# Tuning a nanobody against the flagellar protein FliS

The target is FliS from the Bacteroidota/Chlorobiota group, possibly just one domain of it. The binder is a 114-residue nanobody.

Target sequence: MYALRQQSADSDVAVMPSPVQTAATNRYRKEDSINLTPVQVIGRLYDVAILAIKKDDQDLARRAINELISALNFEYQEVSLGLFRLYDYCKTCLREGKKDEALNVLTELRGAWAEAFKL

Starting nanobody: QVQLVESGGGLVQAGGSLRLSCAASGSIRIIKAMGWYRQAPGKQRELVAAIPIFGGIKYADSVKGRFTLSRDNAKNTVYLQMNSLKPEDTAVYYCNVRSRGEYWGQGTQVTVSS

Co-folded model of the target and the binder:
Amino acid sequence: MYALRQQSADSDVAVMPSPVQTAATNRYRKEDSINLTPVQVIGRLYDVAILAIKKDDQDLARRAINELISALNFEYQEVSLGLFRLYDYCKTCLREGKKDEALNVLTELRGAWAEAFKL
Amino acid sequence: QVQLVESGGGLVQAGGSLRLSCAASGSIRIIKAMGWYRQAPGKQRELVAAIPIFGGIKYADSVKGRFTLSRDNAKNTVYLQMNSLKPEDTAVYYCNVRSRGEYWGQGTQVTVSS
């Protein structure tokens, strides 16, 4: 069970784009498509946020954090509310120029995510 | 610093139940895992149950089906419901919290009589 969901079965870890509107249905394109699992998407979002903060790219950092927030499953309020508060805290830290604190939080969460899912 | 307050231990007859609780307070930013270890006289401390921030709850094989770990995030508190207790469950039970460091409670005695 993903930690963004507690106790119950749940598939809403992250939303992957799934454009089925390819005009020509081509077997080799579909077989070669880059499809990340929900676990890999979350890991990548952490990595994007962390790198963006290191490069002082606040827009990209905020967008990546917002995607992490949008991936939360609030059916499990206890965990999801805790994570939301941490993500919101990171955005506040970035606005106030406290980038090291935002990095520390996101790096710790990324490490815990990797440990849980062997990334 | 993180402070851990344990409660709920005591003396109980075999087949009985106890509920341990552990409340964490202090400078807590991220709790990576919370849970319980136990140490019987002359034995090494062993994991009983743990709930990590990501992933599923883990139980020692010897307690599966009898013990249930749960967490109240609003109170930063974990509970260990211990059912069908056996004399071999007699031990000091320690709350454990992993954050930036690892923190231990003072221990609470659980004694299961025949």

All structures and outcomes here are computed, not measured. Residues are numbered sequentially along each chain, without an antibody numbering scheme.

The starting design sits against the target's helices. In CDR1, Arg29 forms salt bridges with target Glu101 and Glu108 and touches Val105, while Ile30 rests on target Leu86, Val105, Glu108 and Leu109. In CDR2, Ile53 meets target Leu83, and Phe54 lies against target Leu83, Leu109, Ala112 and Trp113. CDR3 pairs Arg98 with target Glu115 and Arg100 with target Glu108. Framework Asn73 touches target Glu78 and hydrogen-bonds to its backbone.

Each mutant is built on, and compared with, the best design so far, called the baseline. All mutations are in the nanobody.

## 1. I30T/R100K

With I30T/R100K, predicted affinity falls below the baseline's. No reliable pose emerges, so the new contacts are unknown. Threonine puts a hydroxyl into a largely hydrophobic patch, and lysine changes the partner of target Glu108. Either could be responsible, and neither is kept.

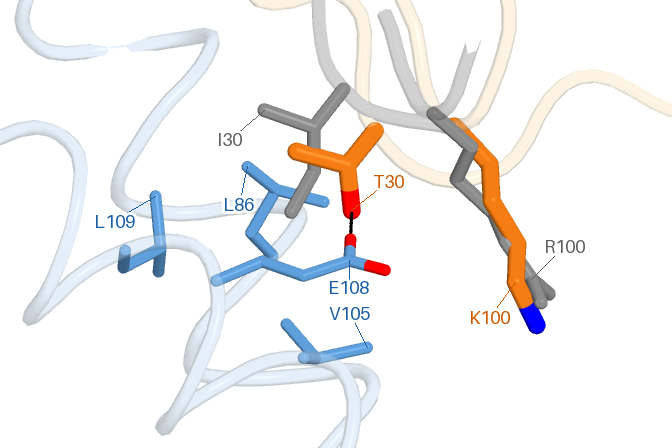
I30T/R100K with target Leu86, Val105, Glu108 and Leu109; in close-ups, old side chains are gray, new ones orange and target residues blue. Throughout, dashed lines are the polar contacts of just the one model drawn; a bond that most other predictions lack is treated as absent in the text.

## 2. A33E/R100K

Next comes A33E/R100K, which enhances predicted binding. CDR1 position 33 has no stable target contact as alanine or glutamate. Lys100 touches target Glu108 without arginine's salt bridge, and the pose shifts. These contacts do not explain the gain, but lysine's presence here points toward Thr30 as the earlier problem. Both mutations enter the baseline.

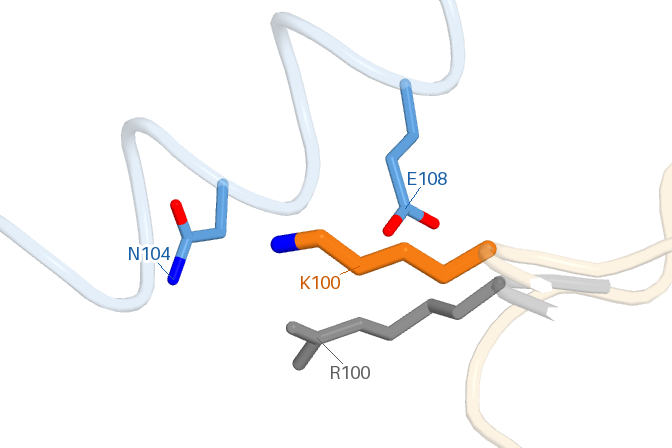
R100K with target Asn104 and Glu108.

## 3. I30K/I53H

If I30K/I53H is adopted, the baseline is expected to remain much the better binder. The mutant cannot be placed with confidence. Ile30 sat on the patch around target Leu86, and Ile53 grazed target Val79, Leu83, Leu109 and Ala112. A charged lysine and a polar histidine probably suit these nonpolar surfaces poorly.

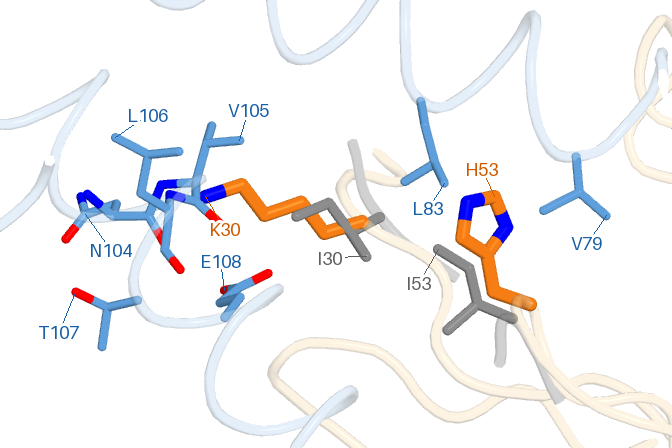
I30K/I53H laid onto the earlier pose, with target residues including Val79, Leu83, Val105 and Glu108.

## 4. R29S/K100R

When R29S/K100R is made, modelled affinity slips. Arg100 recovers its salt bridge with target Glu108 in a shifted pose. Ser29, however, keeps none of arginine's contacts: packing against target Leu86, Tyr89 and Val105, and a salt bridge with Glu101. The restored charge pair apparently cannot compensate.

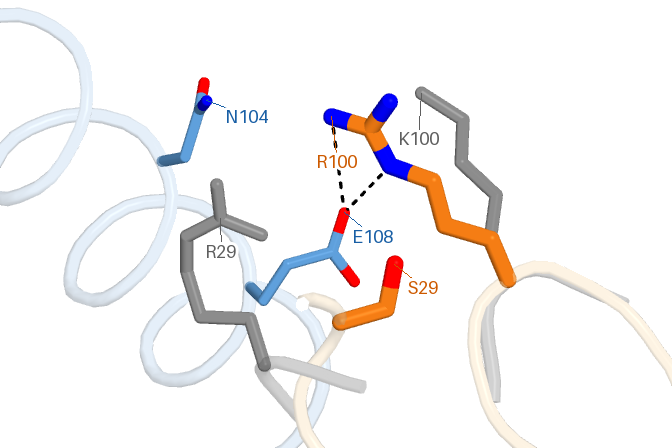
R29S/K100R with target Asn104 and Glu108, the old binder laid onto the new pose.

## 5. R29S

The predicted interface of R29S is likely worse than the baseline's. Ser29 again makes no lasting contact, although Phe54 picks up target Met1. This isolates the cost of shortening position 29. Arginine offers a long stalk for packing as well as a charged tip, and serine has neither.

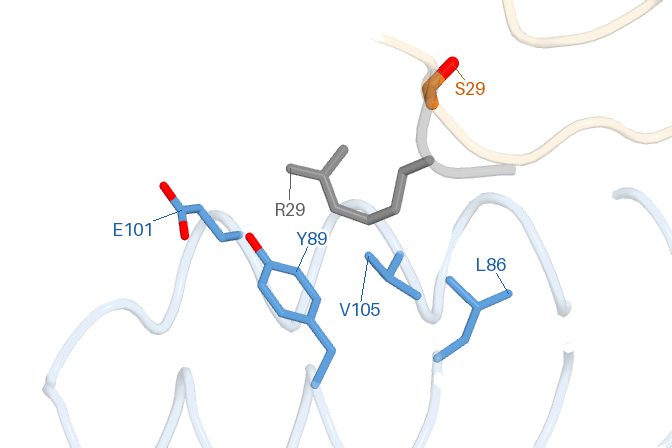
R29S with target Leu86, Tyr89, Glu101 and Val105.

## 6. R98L/K100V

The computed affinity of R98L/K100V comes out far behind the baseline's. Leu98 loses the salt bridge to target Glu115, Val100 loses touch with target Glu108, and the pose moves. CDR3 faces acidic residues, which plausibly favor long, positive side chains over shorter hydrophobic ones.

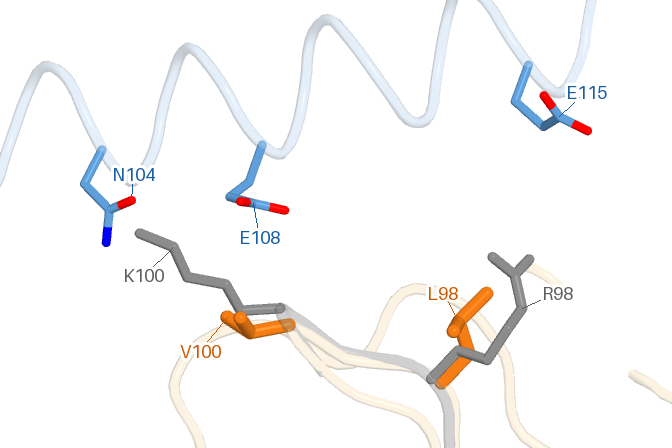
R98L/K100V with target Asn104, Glu108 and Glu115.

## 7. P52N

For P52N, predicted affinity improves on the baseline. In CDR2, Pro52 had no regular target contact, and Asn52 only brushes target Ala116. The pose shifts, with Ile53 settling against target Leu83 and Leu109 while Arg29 leaves target Val105. Replacing the rigid proline may let the loop seat its hydrophobic neighbor better. Asn52 is carried forward.

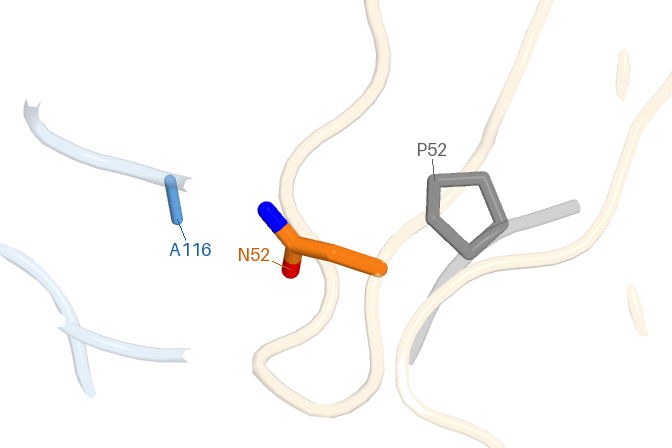
P52N with target Ala116.

## 8. F54L/G55P

Here F54L/G55P is examined, and predicted binding drops sharply. No dependable pose is found. Phe54 had covered target Leu83, Ala112 and Trp113, while Gly55 skimmed target Val13 and Val79. Leucine offers less surface than the ring, and proline forbids many backbone shapes open to glycine. Either could disrupt CDR2.

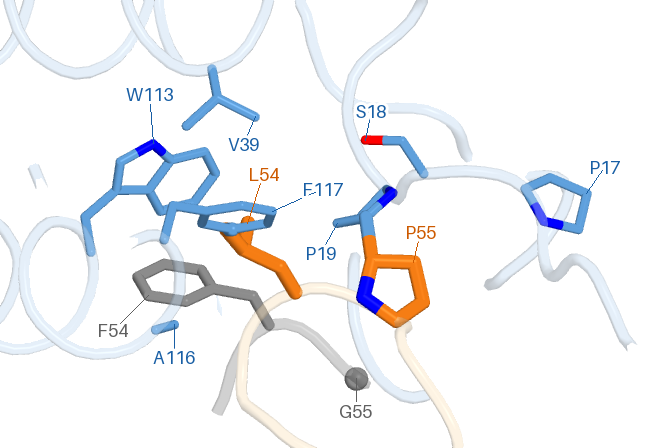
F54L/G55P with target residues including Pro17, Trp113, Ala116 and Phe117.

## 9. I28T/I30L

With I28T/I30L in place, the nanobody is predicted to outperform the baseline. CDR1 position 28 stays off the target. Leu30 keeps isoleucine's contacts with target Leu86 and Glu108 but exchanges Val105 for Leu109. The gain comes even though Arg29 loses its salt bridge to target Glu101 and Lys100 leaves target Glu108, suggesting that neither contact is essential. Both mutations join the baseline.

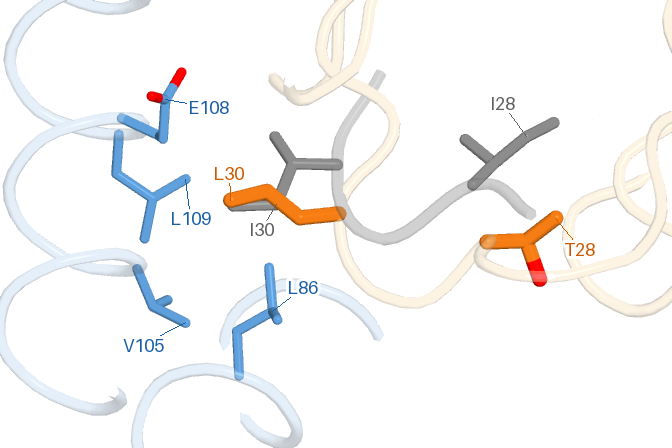
I28T/I30L with target Leu86, Val105, Glu108 and Leu109.

## 10. L30I

Where L30I is made, computed affinity declines. Ile30 adds target Val105, and Lys100 returns to target Glu108. In the shifted pose, though, CDR1's Lys32 loses its salt bridge with target Glu108, and Ile53 leaves target Leu109. This reversion shows that leucine is preferred with Thr28 present, perhaps because branching farther from the backbone lets neighboring residues fit better.

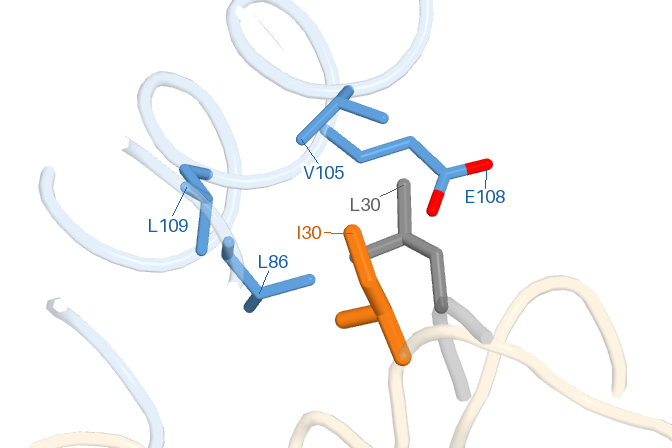
L30I with target Leu86, Val105, Glu108 and Leu109.

## 11. R29S

On the current baseline, R29S gives a predicted interface that is likely far worse. Ser29 abandons target Leu86 and Tyr89. Ile53 also loses target Leu83, while Phe54 gains target Leu109. Arg29 had no salt bridge left to lose, so its value appears to lie largely in reach and packing.

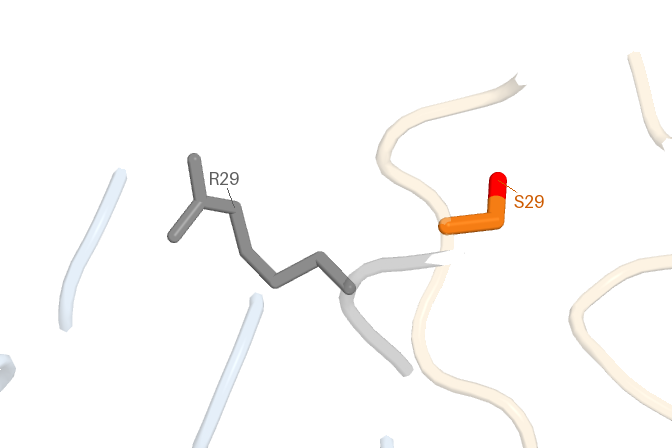
R29S, the old binder laid onto the new pose, with no target residue near enough to draw.

## 12. R29S/L30I

Set against the baseline, R29S/L30I comes out behind in modelled affinity. Ser29 merely grazes target Glu108, and Ile30 holds target Glu108 and Leu109, so neither packs against target Leu86. As the pose shifts, Lys32 switches its salt bridge from target Glu108 to Glu115, and Phe54 replaces Ile53 on target Leu109. This rearrangement may be why the loss is milder than with R29S alone.

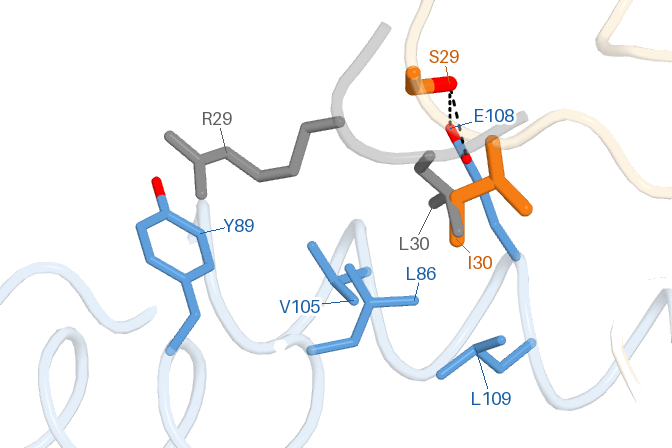
R29S/L30I with target Leu86, Tyr89, Val105, Glu108 and Leu109.

## 13. L30W/F54Y

Under L30W/F54Y, predicted affinity falls steeply. No credible pose is obtained. Tryptophan may be too bulky for Leu30's place against target Leu86, Glu108 and Leu109. Tyrosine adds a hydroxyl where Phe54 met nonpolar target Met1, Leu83, Ala112 and Trp113. The two effects cannot be separated.

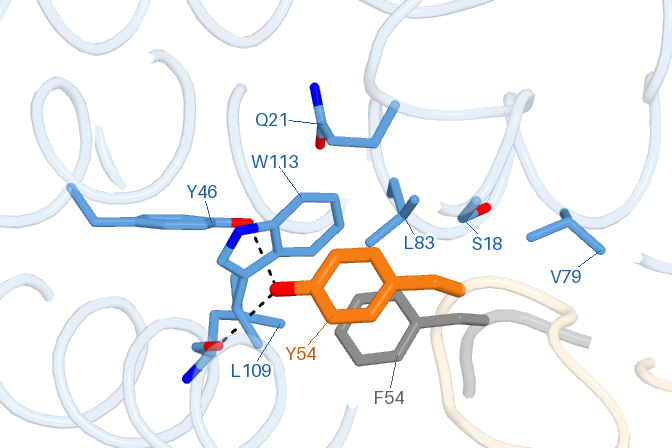
F54Y with target residues including Tyr46, Val79, Leu83, Leu109 and Trp113.

## 14. T28I/G56I

The mutant T28I/G56I weakens predicted binding. Position 28 remains out of contact, while Ile56 in CDR2 reaches target Phe117, which glycine did not. The pose shifts, Phe54 gains target Leu109, and Asn73 loses its hydrogen bond to the backbone of target Glu78. The added hydrophobic contact may come at the cost of overall fit, though the reversion at 28 could also contribute.

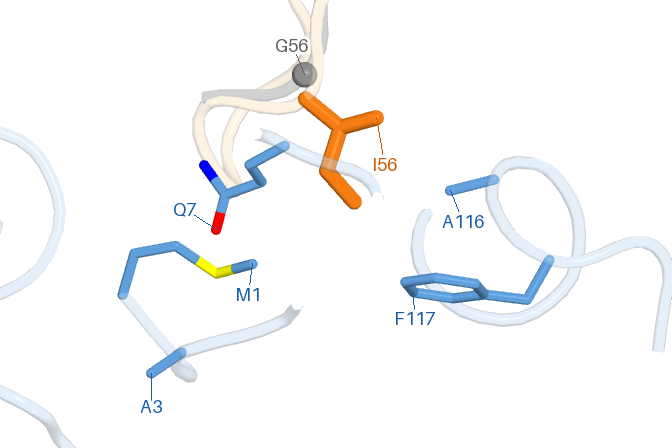
G56I with target residues including Met1, Ala116 and Phe117.

## 15. R29N

If R29N goes ahead, the baseline is predicted to stay the better binder. Asn29 only just reaches target Leu86 and misses Tyr89, and Asn73's hydrogen bond to target Glu78 disappears. Like serine, asparagine seems too short and polar to replace arginine's packing.

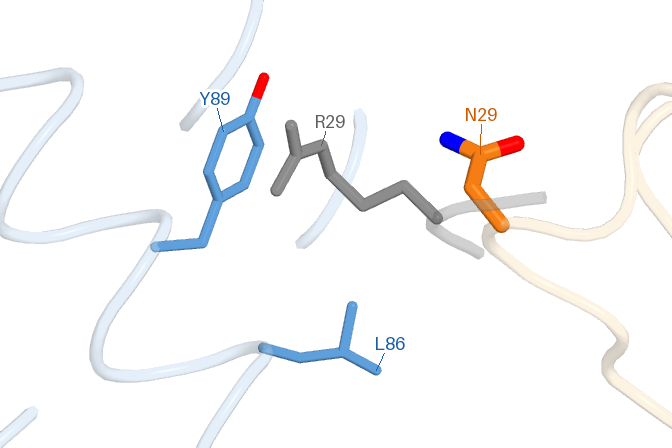
R29N with target Leu86 and Tyr89.

## 16. N52Y/S99K

When N52Y/S99K is introduced, expected affinity plunges. Asn52 had brushed target Ala116, and CDR3's Ser99 had brushed target Glu108. Neither replacement holds a contact, despite lysine's complementary charge. The pose changes: Ile53 leaves target Leu83 and Leu109, Lys32 leaves target Ala112, and Phe54 gains target Leu109. Added bulk at one or both sites probably unseats the loops.

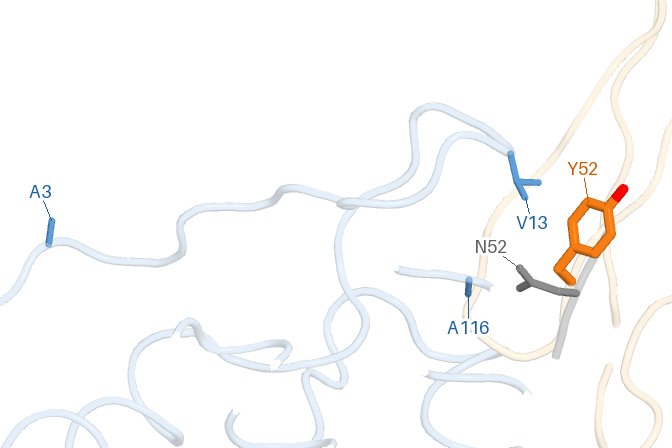
N52Y with target Ala3, Val13 and Ala116.

## 17. F54M/G56S

The modelled interface of F54M/G56S is likely much worse than the baseline's. Met54 keeps target Leu83, Ala112 and Trp113, drops Met1, and adds Leu109 and Ala116, which Ser56 also grazes. Framework Arg71 gains a salt bridge with target Glu78. Yet CDR1 loosens in the new pose, with Arg29, Leu30 and Lys32 losing target Leu86, Leu109 and Ala112, respectively. Flexible methionine may position the nanobody less well than a ring, although Ser56 could share responsibility.

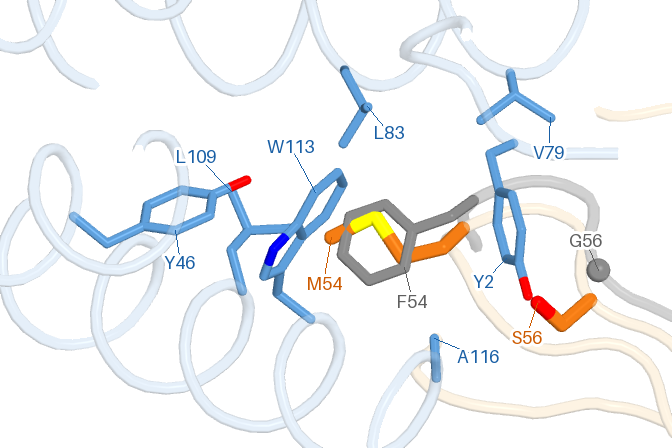
F54M/G56S with target residues including Leu83, Leu109, Trp113 and Ala116.

## 18. K32M/R98H

The predicted affinity of K32M/R98H trails the baseline's by a wide margin. Met32 keeps lysine's packing on target Glu108 and Ala112 and adds Leu109, but cannot form the Glu108 salt bridge. His98, shorter and mostly neutral, loses target Glu115. Leu30 leaves target Glu108 and Leu109, and Asn73's hydrogen bond breaks. Arg29 gains a hydrogen bond to target Tyr89, and Phe54 reaches target Leu109, but these apparently cannot offset the lost charge pairs and packing.

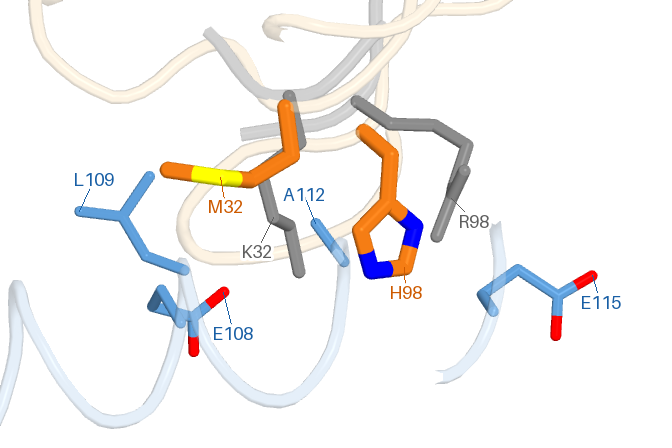
K32M/R98H with target Glu108, Leu109, Ala112 and Glu115.

## 19. L30S/I53M

With L30S/I53M, predicted binding is greatly diminished. The pose is too uncertain to interpret. Small, polar serine is unlikely to cover target Leu86 and Leu109 as Leu30 did. Methionine keeps position 53 hydrophobic but changes the shape facing target Leu83 and Leu109, so either mutation may contribute.

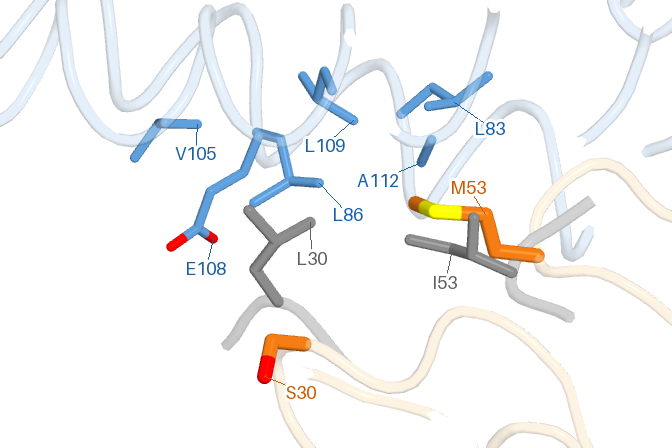
L30S/I53M with target Leu83, Leu86, Val105, Glu108, Leu109 and Ala112.

## The best design

The best design is mutant 9, carrying I28T, I30L, A33E, P52N and R100K. It is predicted to bind far better than the starting nanobody, and its interface is modelled with confidence.

Final sequence: QVQLVESGGGLVQAGGSLRLSCAASGSTRLIKEMGWYRQAPGKQRELVAAINIFGGIKYADSVKGRFTLSRDNAKNTVYLQMNSLKPEDTAVYYCNVRSKGEYWGQGTQVTVSS

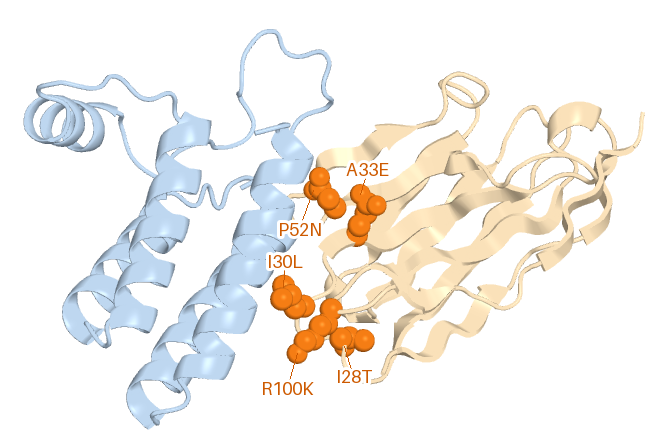
The final complex, with the target pale blue, the nanobody pale orange and side chains that differ from the start as orange spheres.

## What this target wants from a binder

The predictions favor hydrophobic packing on the target's helices, supported by positive charges. Leu30 covers target Leu86 and Leu109, Ile53 covers target Leu83 and Leu109, and Phe54 lies against target Met1, Leu83, Ala112 and Trp113. Position 29 needs a long side chain such as arginine to reach target Leu86 and Tyr89. Lys32 and Arg98 pair with target Glu108 and Glu115, while Asn73 hydrogen-bonds to the backbone of target Glu78.

Single mutations support Arg29 over serine or asparagine, Leu30 over isoleucine, and Asn52 over proline. The other preferences rest on paired mutations and are less certain, and the individual roles of Thr28, Glu33 and Lys100 remain unresolved.

The predictions argue against polar or very bulky residues at nanobody position 30, replacing Ile53 or Phe54, and removing the charges at 32 and 98. They also suggest keeping the glycines at 55 and 56 and avoiding bulk at 52 and 99. A new contact is favored only when the rest of the interface stays well seated.